The target is a winged helix DNA-binding protein: MSESHNDDVLWIMHMIMHRYRAKQFELLRDGNYDITHMEAKVLSYLGRYPGAVQGDLSRFMERDKAQLARLIKGLRDKSLLTSDPDAVDRRIMRLTLTEAGREVKKIMHLQGQELKKVAIEGLSEEEHQQLLSLVRRVYDNFEQQ

Starting antibody Fv, numbered sequentially along its heavy chain (HC) and light chain (LC): VH: EVQLLESGGDLIQPGGSLRLSCAASGVRLSKYPVSWVRQAPGKGLEWVSIISEAGNTGYADSVKGRFTISRDNSKNTLYLQMHSLRAEDTAVYYCARHSFPLNEVVWGKGTTVTVSS VL: DIVMTQSPSFLSASVGDRVTITCRASQGIDDSLAWYQQKPGKAPKLLIQAADTLASGVPSRFSGSGSGTEFTLTISSLQPEDFATYYCQQFSYGSTTFGQGTKVEIK

A model of the two together, with the target as the first chain:
């Protein structure tokens, strides 16, 4: 925690995400999916951007190659993703979800939609858009660093 | 605020070469997939090329071997080098930055390439 | 390349109508599909990613569904500002393609 003492917004955002992640993975575990938060991020990314390489994930996840390689290996060992040579440049190993990986992603998506409804319950449409705009401006300040 | 500004579009004869630029502000392009998309007059959108976060590239069949996408991280600028231009390459060319965290694609304003004798 | 086919190519509807646009992929693409709105003289605007995930700042009257090869964009109550051309796009780092577009006019 910074000594600025003006981070009530950032602290609350941190606590929101802490509780959201804990609830999401509790629901996954209850459904017999032993998937960590970081593994879930990889599955979500590959579902949106099929054919990504490890370098793409490393930049998105902001993790070094060794940390990411362990995550990818864990997901491969669980048969949730595959890596295959690119059809043109066989030195490139592209990552895609398996059928099982897509099923986990679908369940995560459905659970996430329910949690989003809980999170914004009681907000008017106008209030929801105002919150989104303000959080977006905060996010954008970090993207300029 | 993220902004993308394309430049380098021109009128050029068939067989000519042109380099398009896409200068970014408010974001580091190296963190995201960035693509070129074109639109011929009165026609739909056509994907041209993409460069991934890791620098891996993809090309539409219609431009393979003639176009090269690249990125200069020090200038925060995306490029499209075009060679052997044809009449069917006439279009407005957009650059687009994809953001997974924001669930967003930001588009530039476009730059016009006209290939005509 | 994966061919994306939209239907209809042209649609005319009244304010308040429910509008449905369909996109079919020539092979399975799971849910790796986006929808865009483009107004004349403007760059496209992202509406939906991952077949059903609403983009930031997009009104809730827009929704998407589908997986595999068949996808639908729905506008639950058409507004005057929804006059535009709509495109689907499949995305992959190796290749992406767009549908041919659907022009929506308001009566």
């Amino acid at each position: 925690m910074s000594e600025s003492h003006n981070d009530d917004v950032l602290w609350i955002m941190h606590m929101i995400m802490h509780r959201y992640r804990a609830k999401q993975f509790e629901l996954l575990r209850d459904g017999n999916y032993d998937i960590t938060h970081m593994e879930a991020k990889v599955l979500s990314y590959l579902g949106r951007y099929p054919g990504a390489v490890q370098g793409d994930l490393s930049r998105f996840m902001e993790r070094d190659k060794a940390q990411l390689a362990r995550l990818i290996k864990g997901l491969r060992d669980k048969s949730l993703l595959t890596s295959d040579p690119d059809a043109v440049d066989r030195r490139i190993m592209r990552l895609t979800l398996t059928e099982a990986g897509r099923e986990v992603k679908k369940i995560m998506h459905l659970q996430g939609q329910e949690l989003k409804k809980v999170a914004i319950e009681g907000l008017s449409e106008e209030e929801h858009q105002q919150l989104l705009s303000l959080v977006r401006r905060v996010y954008d300040n970090f993207e300029q660093q | 605020e993220v902004q993308l500004l394309e430049s380098g579009g021109d009128l050029i004869q068939p067989g000519g070469s042109l380099r398009l630029s896409c200068a970014a502000s408010g974001v580091r392009l190296s963190k995201y997939p960035v693509s070129w998309v074109r639109q011929a007059p009165g026609k739909g959108l056509e994907w041209v090329s993409i460069i991934s976060e890791a620098g891996n590239t993809g090309y539409a069949d219609s431009v393979k071997g003639r176009f090269t996408i690249s990125r200069d991280n020090s200038k925060n600028t995306l490029y499209l080098q075009m060679h052997s231009l044809r009449a069917e390459d006439t279009a407005v060319y957009y650059c687009a930055r994809h953001s997974f965290p924001l669930n967003e694609v930001v588009w530039g304003k476009g730059t016009t390439v006209t290939v005509s004798s | 390349d994966i061919v994306m086919t939209q239907s209809p190519s042209f649609l005319s509807a009244s304010v308040g109508d429910r509008v449905t646009i369909t996109c079919r992929a020539s092979q399975g693409i799971d849910d790796s599909l986006a929808w865009y709105q483009q107004k004349p003289g403007k760059a496209p605007k992202l509406l939906i990613q991952a077949a059903d995930t609403l983009a930031s700042g997009v009104p809730s009257r827009f929704s998407g569904s589908g997986s595999g090869t068949e996808f639908t964009l729905t506008i639950s109550s058409l507004q005057p500002e929804d006059f535009a051309t709509y495109y689907c796009q499949q995305f992959s780092y190796g290749s992406t393609t767009f549908g041919q577009g659907t022009k929506v006019e308001i009566k």

All structures and effects here are computed predictions, not experimental measurements.

## Variant 1: HC N56H/L102M

HC N56 in CDR-H2 grazes target V53 and I92, while HC L102 in CDR-H3 rests against target R136 and Y139. Is N56H/L102M harmful or helpful to the complex?

Neither; it is predicted to be roughly neutral. Histidine packs more fully against the same partners, and methionine keeps leucine's contacts, apparently as a comparable hydrophobic filler. The parent sequence stays.

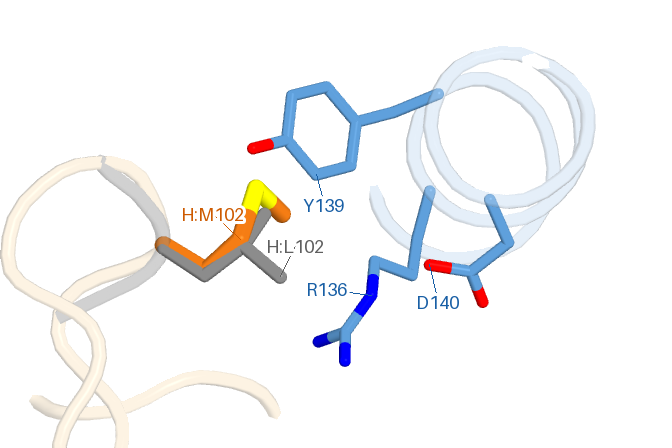
HC L102M near target R136, Y139 and D140, with the old side chain gray, the new one orange and target residues blue. Each close-up shows one of several predicted models, with close polar atoms joined by dashes; some don't hold up in repeat predictions, and the text doesn't count them.

## Variant 2: HC K31R

HC K31 in CDR-H1 only brushes target E143. Is K31R bad news for binding?

No, the predicted news is neutral. Arginine keeps the positive charge and the same marginal contact, so the edit is not kept.

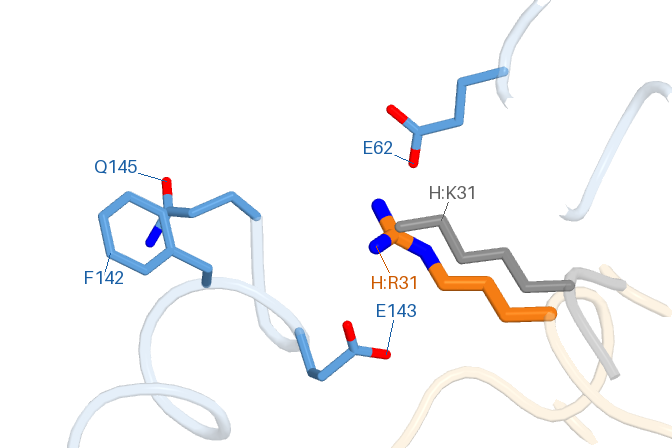
HC K31R near target E62, F142, E143 and Q145.

## Variant 3: HC V27M/S99P

HC V27 in CDR-H1 has no stable target contact, and HC S99 in CDR-H3 grazes target Y49. Does V27M/S99P hold the target more firmly than the parent sequence does?

No, far less firmly in the prediction, and both edits are discarded. The complex cannot be placed reliably, so contacts offer no explanation. Proline may distort CDR-H3 by restricting its backbone, but methionine could also be responsible.

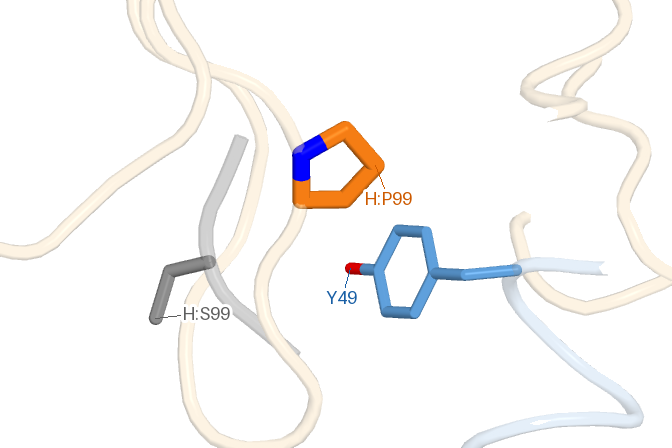
HC S99P near target Y49.

## Variant 4: HC E53D/LC S56G

HC E53 in CDR-H2 hydrogen-bonds to target Y45 and packs against target D56 and R59, with backbone hydrogen bonds to both. LC S56 in CDR-L2 skims target L132 and R136. Do these edits harm or help?

They are predicted to harm, and are dropped. HC D53 loses the packing and the bonds to target Y45 and D56, yet remains near that aspartate's like charge. LC G56 skims only target L132. The shorter acid plausibly keeps the repulsion without the benefits, though its effect is not isolated.

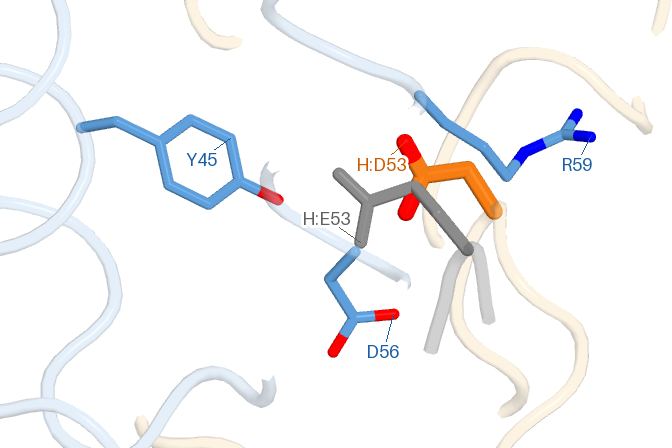
HC E53D near target Y45, D56 and R59.

## Variant 5: HC A54S/H98D

HC A54 in CDR-H2 lies against target G55 and D56, bonding to the latter through its backbone. HC H98 in CDR-H3 barely reaches target Y49. Does binding suffer with A54S/H98D?

No, good news: predicted binding rises, and this becomes the parent sequence. HC S54 adds a hydrogen bond to target D56. HC D98 forms a salt bridge with target R48 and both packs against and hydrogen-bonds to target Y49, while HC N103 loses its bond to that arginine. Each edit supplies a complementary polar partner, so either or both may account for the gain.

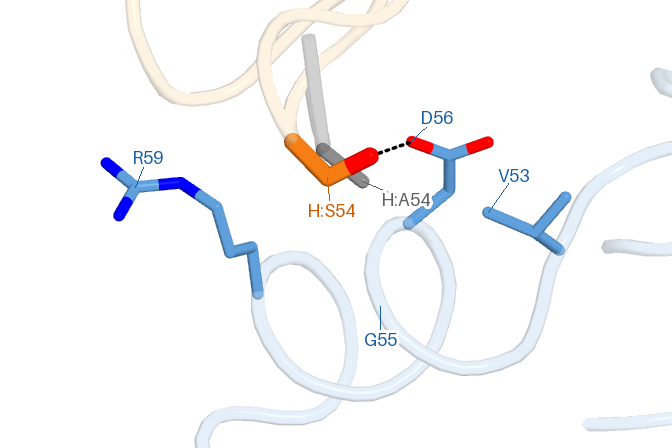
HC A54S near target V53, G55, D56 and R59.

## Variant 6: HC S54P/L102F

HC S54 hydrogen-bonds to target D56 through backbone and side chain, and HC L102 contacts target R136 and Y139. Would S54P/L102F give a firmer grip?

No, the modelled grip is weaker, so the parent sequence stands. Phenylalanine keeps leucine's partners. Proline still packs but, lacking a hydroxyl and a backbone NH, loses both bonds, and HC E53 loses its bond to target Y45. Proline is the likelier cause, although phenylalanine's bulk may contribute.

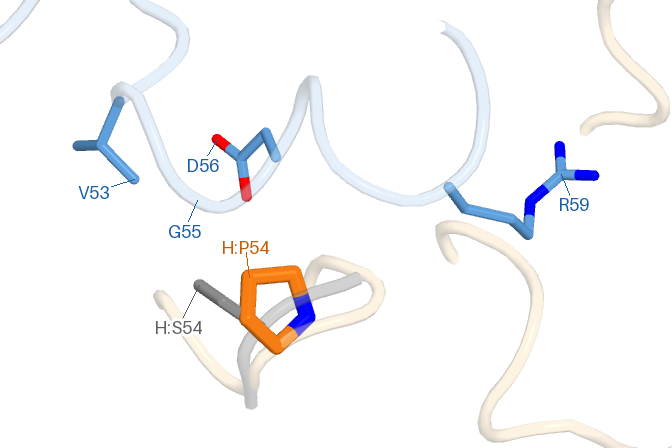
HC S54P near target V53, G55, D56 and R59.

## Variant 7: HC E53A/D98H

HC E53 engages target Y45, D56 and R59, while HC D98 holds target R48 and Y49. Is E53A/D98H helpful or harmful?

Harmful, according to the prediction, and it is set aside. Alanine only grazes target D56 and R59, and histidine finds no lasting contact. Losing the salt bridge, hydrogen bonds and packing probably outweighs any relief from charge repulsion.

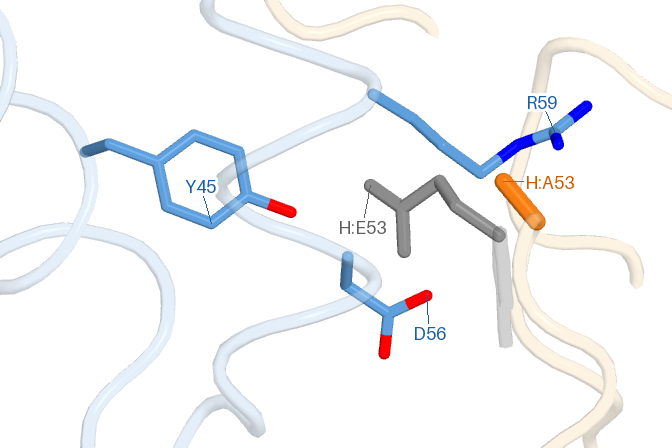
HC E53A near target Y45, D56 and R59.

## Variant 8: HC Y32Q/P33L

In CDR-H1, HC Y32 hydrogen-bonds to target Y139 and E143, and HC P33 rests on target Y49. Is Y32Q/P33L bad news?

No, predicted binding is about level, and the parent sequence remains. Glutamine retains the bond to target E143, and leucine still covers target Y49. The bond to target Y139 may be dispensable, unless the edits offset each other.

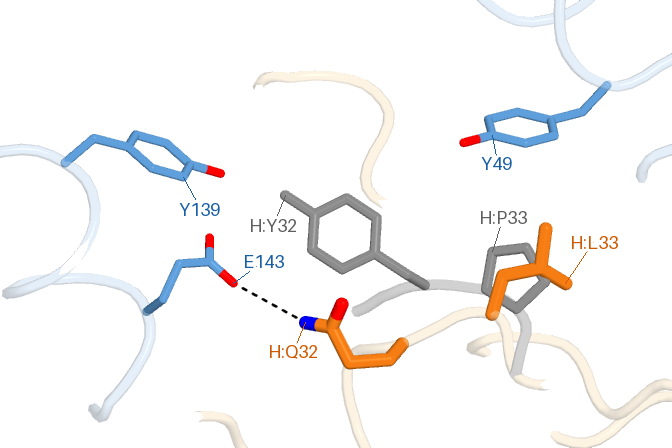
HC Y32Q/P33L near target Y49, Y139 and E143.

## Variant 9: HC S99N

HC S99 now has no consistent target contact. Does S99N leave the target more firmly bound?

No, about as firmly in the model, and it is not adopted. Asparagine just reaches target R136 and Y139. At target E143, a salt bridge from HC R97 appears as the bond from HC Y32 disappears, perhaps an even trade.

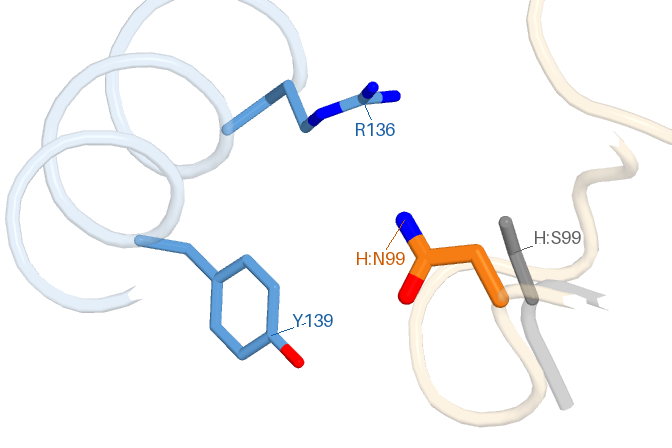
HC S99N near target R136 and Y139.

## Variant 10: LC D31E/F91L

LC D31 in CDR-L1 currently makes no steady contact, while LC F91 in CDR-L3 packs against target Y49. Does D31E/F91L help or harm the complex?

The predicted effect is harmful, so neither edit is retained. Glutamate merely brushes target K106, and leucine contacts target R48 instead of Y49. Losing the broad aromatic face may be the cost, though the pair is not separated.

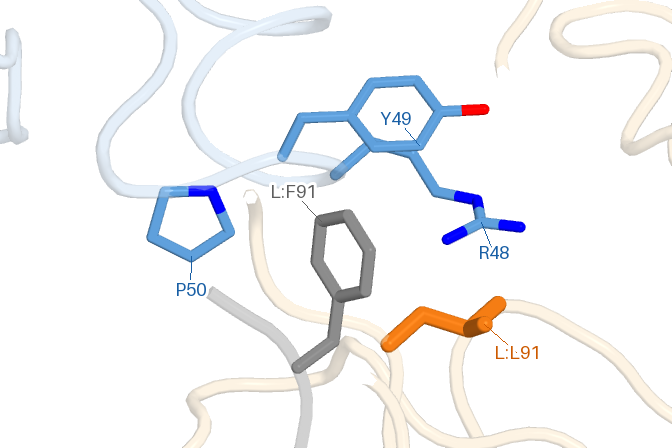
LC F91L near target R48, Y49 and P50.

## Variant 11: HC K31R/LC F91Y

In this parent sequence, HC K31 forms a salt bridge with target E62, and LC F91 rests on target Y49. Is changing both bad news for binding?

No, binding is predicted to improve, and both edits carry forward. Arginine bridges target E62 and E143, while tyrosine packs against target R48 and P50. Salt bridges also appear from HC R97 to target E143 and from LC D31 to target K106. K31R alone was neutral in variant 2, which hints at a role for tyrosine, but the background differed.

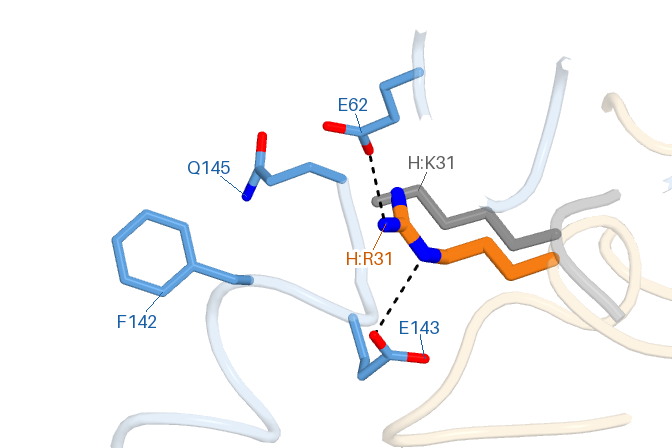
HC K31R near target E62, F142, E143 and Q145.

## Variant 12: HC E53L/S99D

HC E53 bonds to target Y45 and R59 while sitting near the like-charged target D56. HC S99 has no stable partner. Does E53L/S99D bind more firmly?

No, just as firmly by prediction, leaving the parent sequence unchanged. Leucine packs against target R59 and F60, and aspartate grazes target R136. Hydrophobic contact and reduced repulsion may compensate for the lost hydrogen bonds.

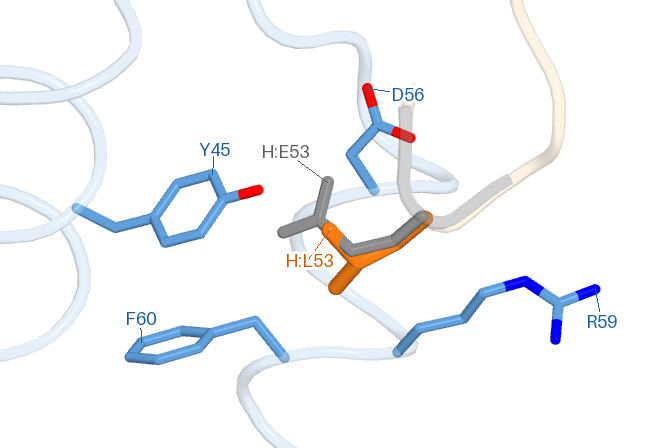
HC E53L near target Y45, D56, R59 and F60.

## Variant 13: HC E53P/D98R

HC E53 still bonds to target Y45 and R59, and HC D98 pairs with target R48 and Y49. Is E53P/D98R harmful or helpful?

Very harmful in the model, and it is discarded. Proline scarcely contacts target D56 and R59, arginine has no steady partner, and the salt bridges from HC R97 and LC D31 vanish. A positive charge facing target R48 and a constrained CDR-H2 backbone could both contribute.

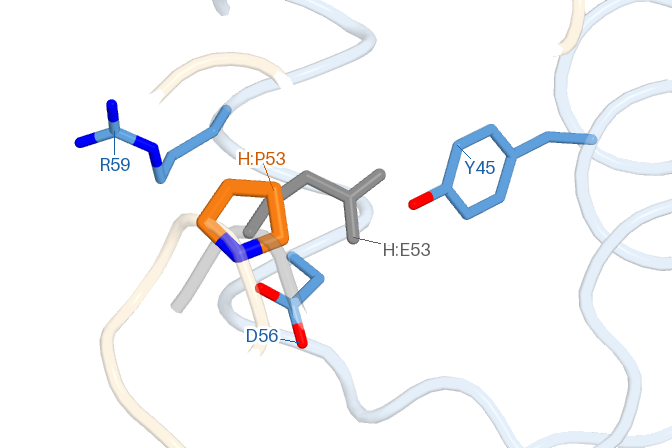
HC E53P near target Y45, D56 and R59.

## Variant 14: LC Y91E

LC Y91 lies against target R48 and P50. Is Y91E bad news?

Yes, predicted binding suffers, so tyrosine stays. Glutamate only grazes target R48, forming no salt bridge, and HC D98 loses its packing against target Y49. This site seems to need a ring's surface more than an opposite charge.

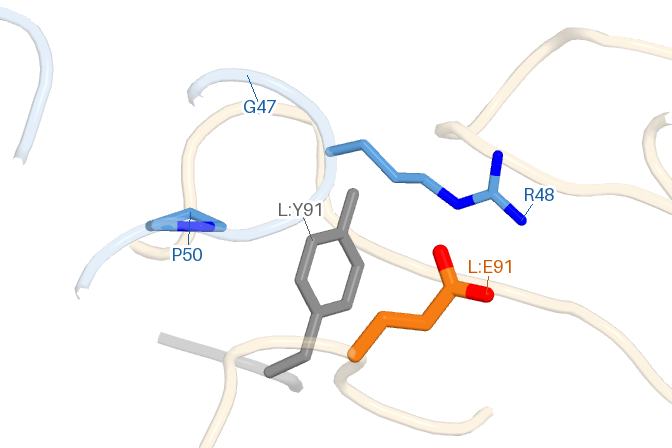
LC Y91E near target G47, R48 and P50.

## Variant 15: HC P33V

HC P33 sits against target Y49. Does P33V leave the target more firmly bound than the parent sequence does?

Yes, more firmly in the prediction, and the edit is kept. Valine preserves that contact, and HC Y32 regains its bond to target E143 as HC R97 loses its salt bridge there. These contacts do not clearly explain the gain. Compact valine may fit better than proline, or than the leucine tried alongside Y32Q.

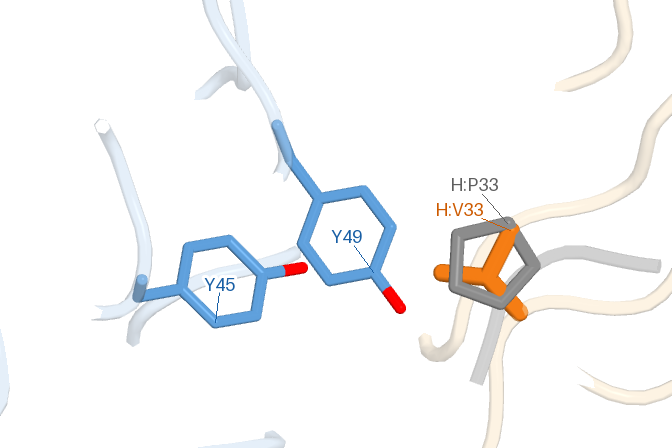
HC P33V near target Y45 and Y49.

## What the target wants

The best design combines HC K31R/P33V/A54S/H98D with LC F91Y and is predicted to bind far better than the start, with a confidently modelled interface.

Final sequence: VH: EVQLLESGGDLIQPGGSLRLSCAASGVRLSRYVVSWVRQAPGKGLEWVSIISESGNTGYADSVKGRFTISRDNSKNTLYLQMHSLRAEDTAVYYCARDSFPLNEVVWGKGTTVTVSS VL: DIVMTQSPSFLSASVGDRVTITCRASQGIDDSLAWYQQKPGKAPKLLIQAADTLASGVPSRFSGSGSGTEFTLTISSLQPEDFATYYCQQYSYGSTTFGQGTKVEIK

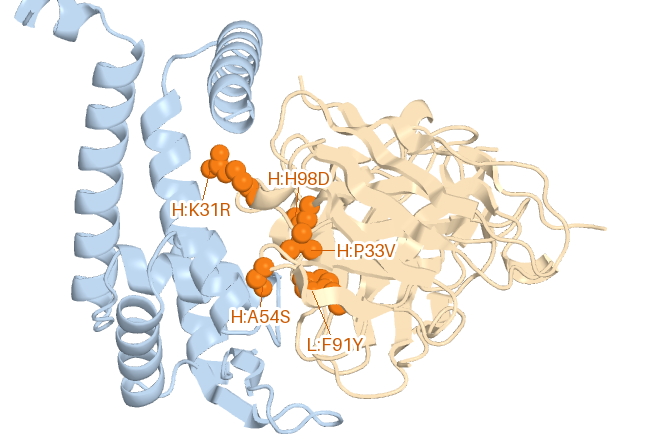
The final complex, with the target pale blue, the binder pale orange and side chains that differ from the start as orange spheres.

The predictions favor surrounding target R48, Y49 and P50 with an acid at HC 98, a compact hydrophobic residue at HC 33 and an aromatic ring at LC 91. HC F100, never varied, packs against target S44, Y45, R48, Y49 and F60.

Target D56 appears to suit small hydrogen-bond donors, as at HC S52 and S54. HC 53 seems to need enough reach to pack against target R59, which glutamate and leucine provide. Around the edges, HC R31 and Y32 engage target E143, HC E104 pairs with target R136, and LC D30 pairs with target R102.

The predictions argue against glutamate at LC 91. On evidence from paired edits only, they also disfavor leucine there, histidine or arginine at HC 98, short side chains at HC 53, and proline at HC 53, 54 or 99.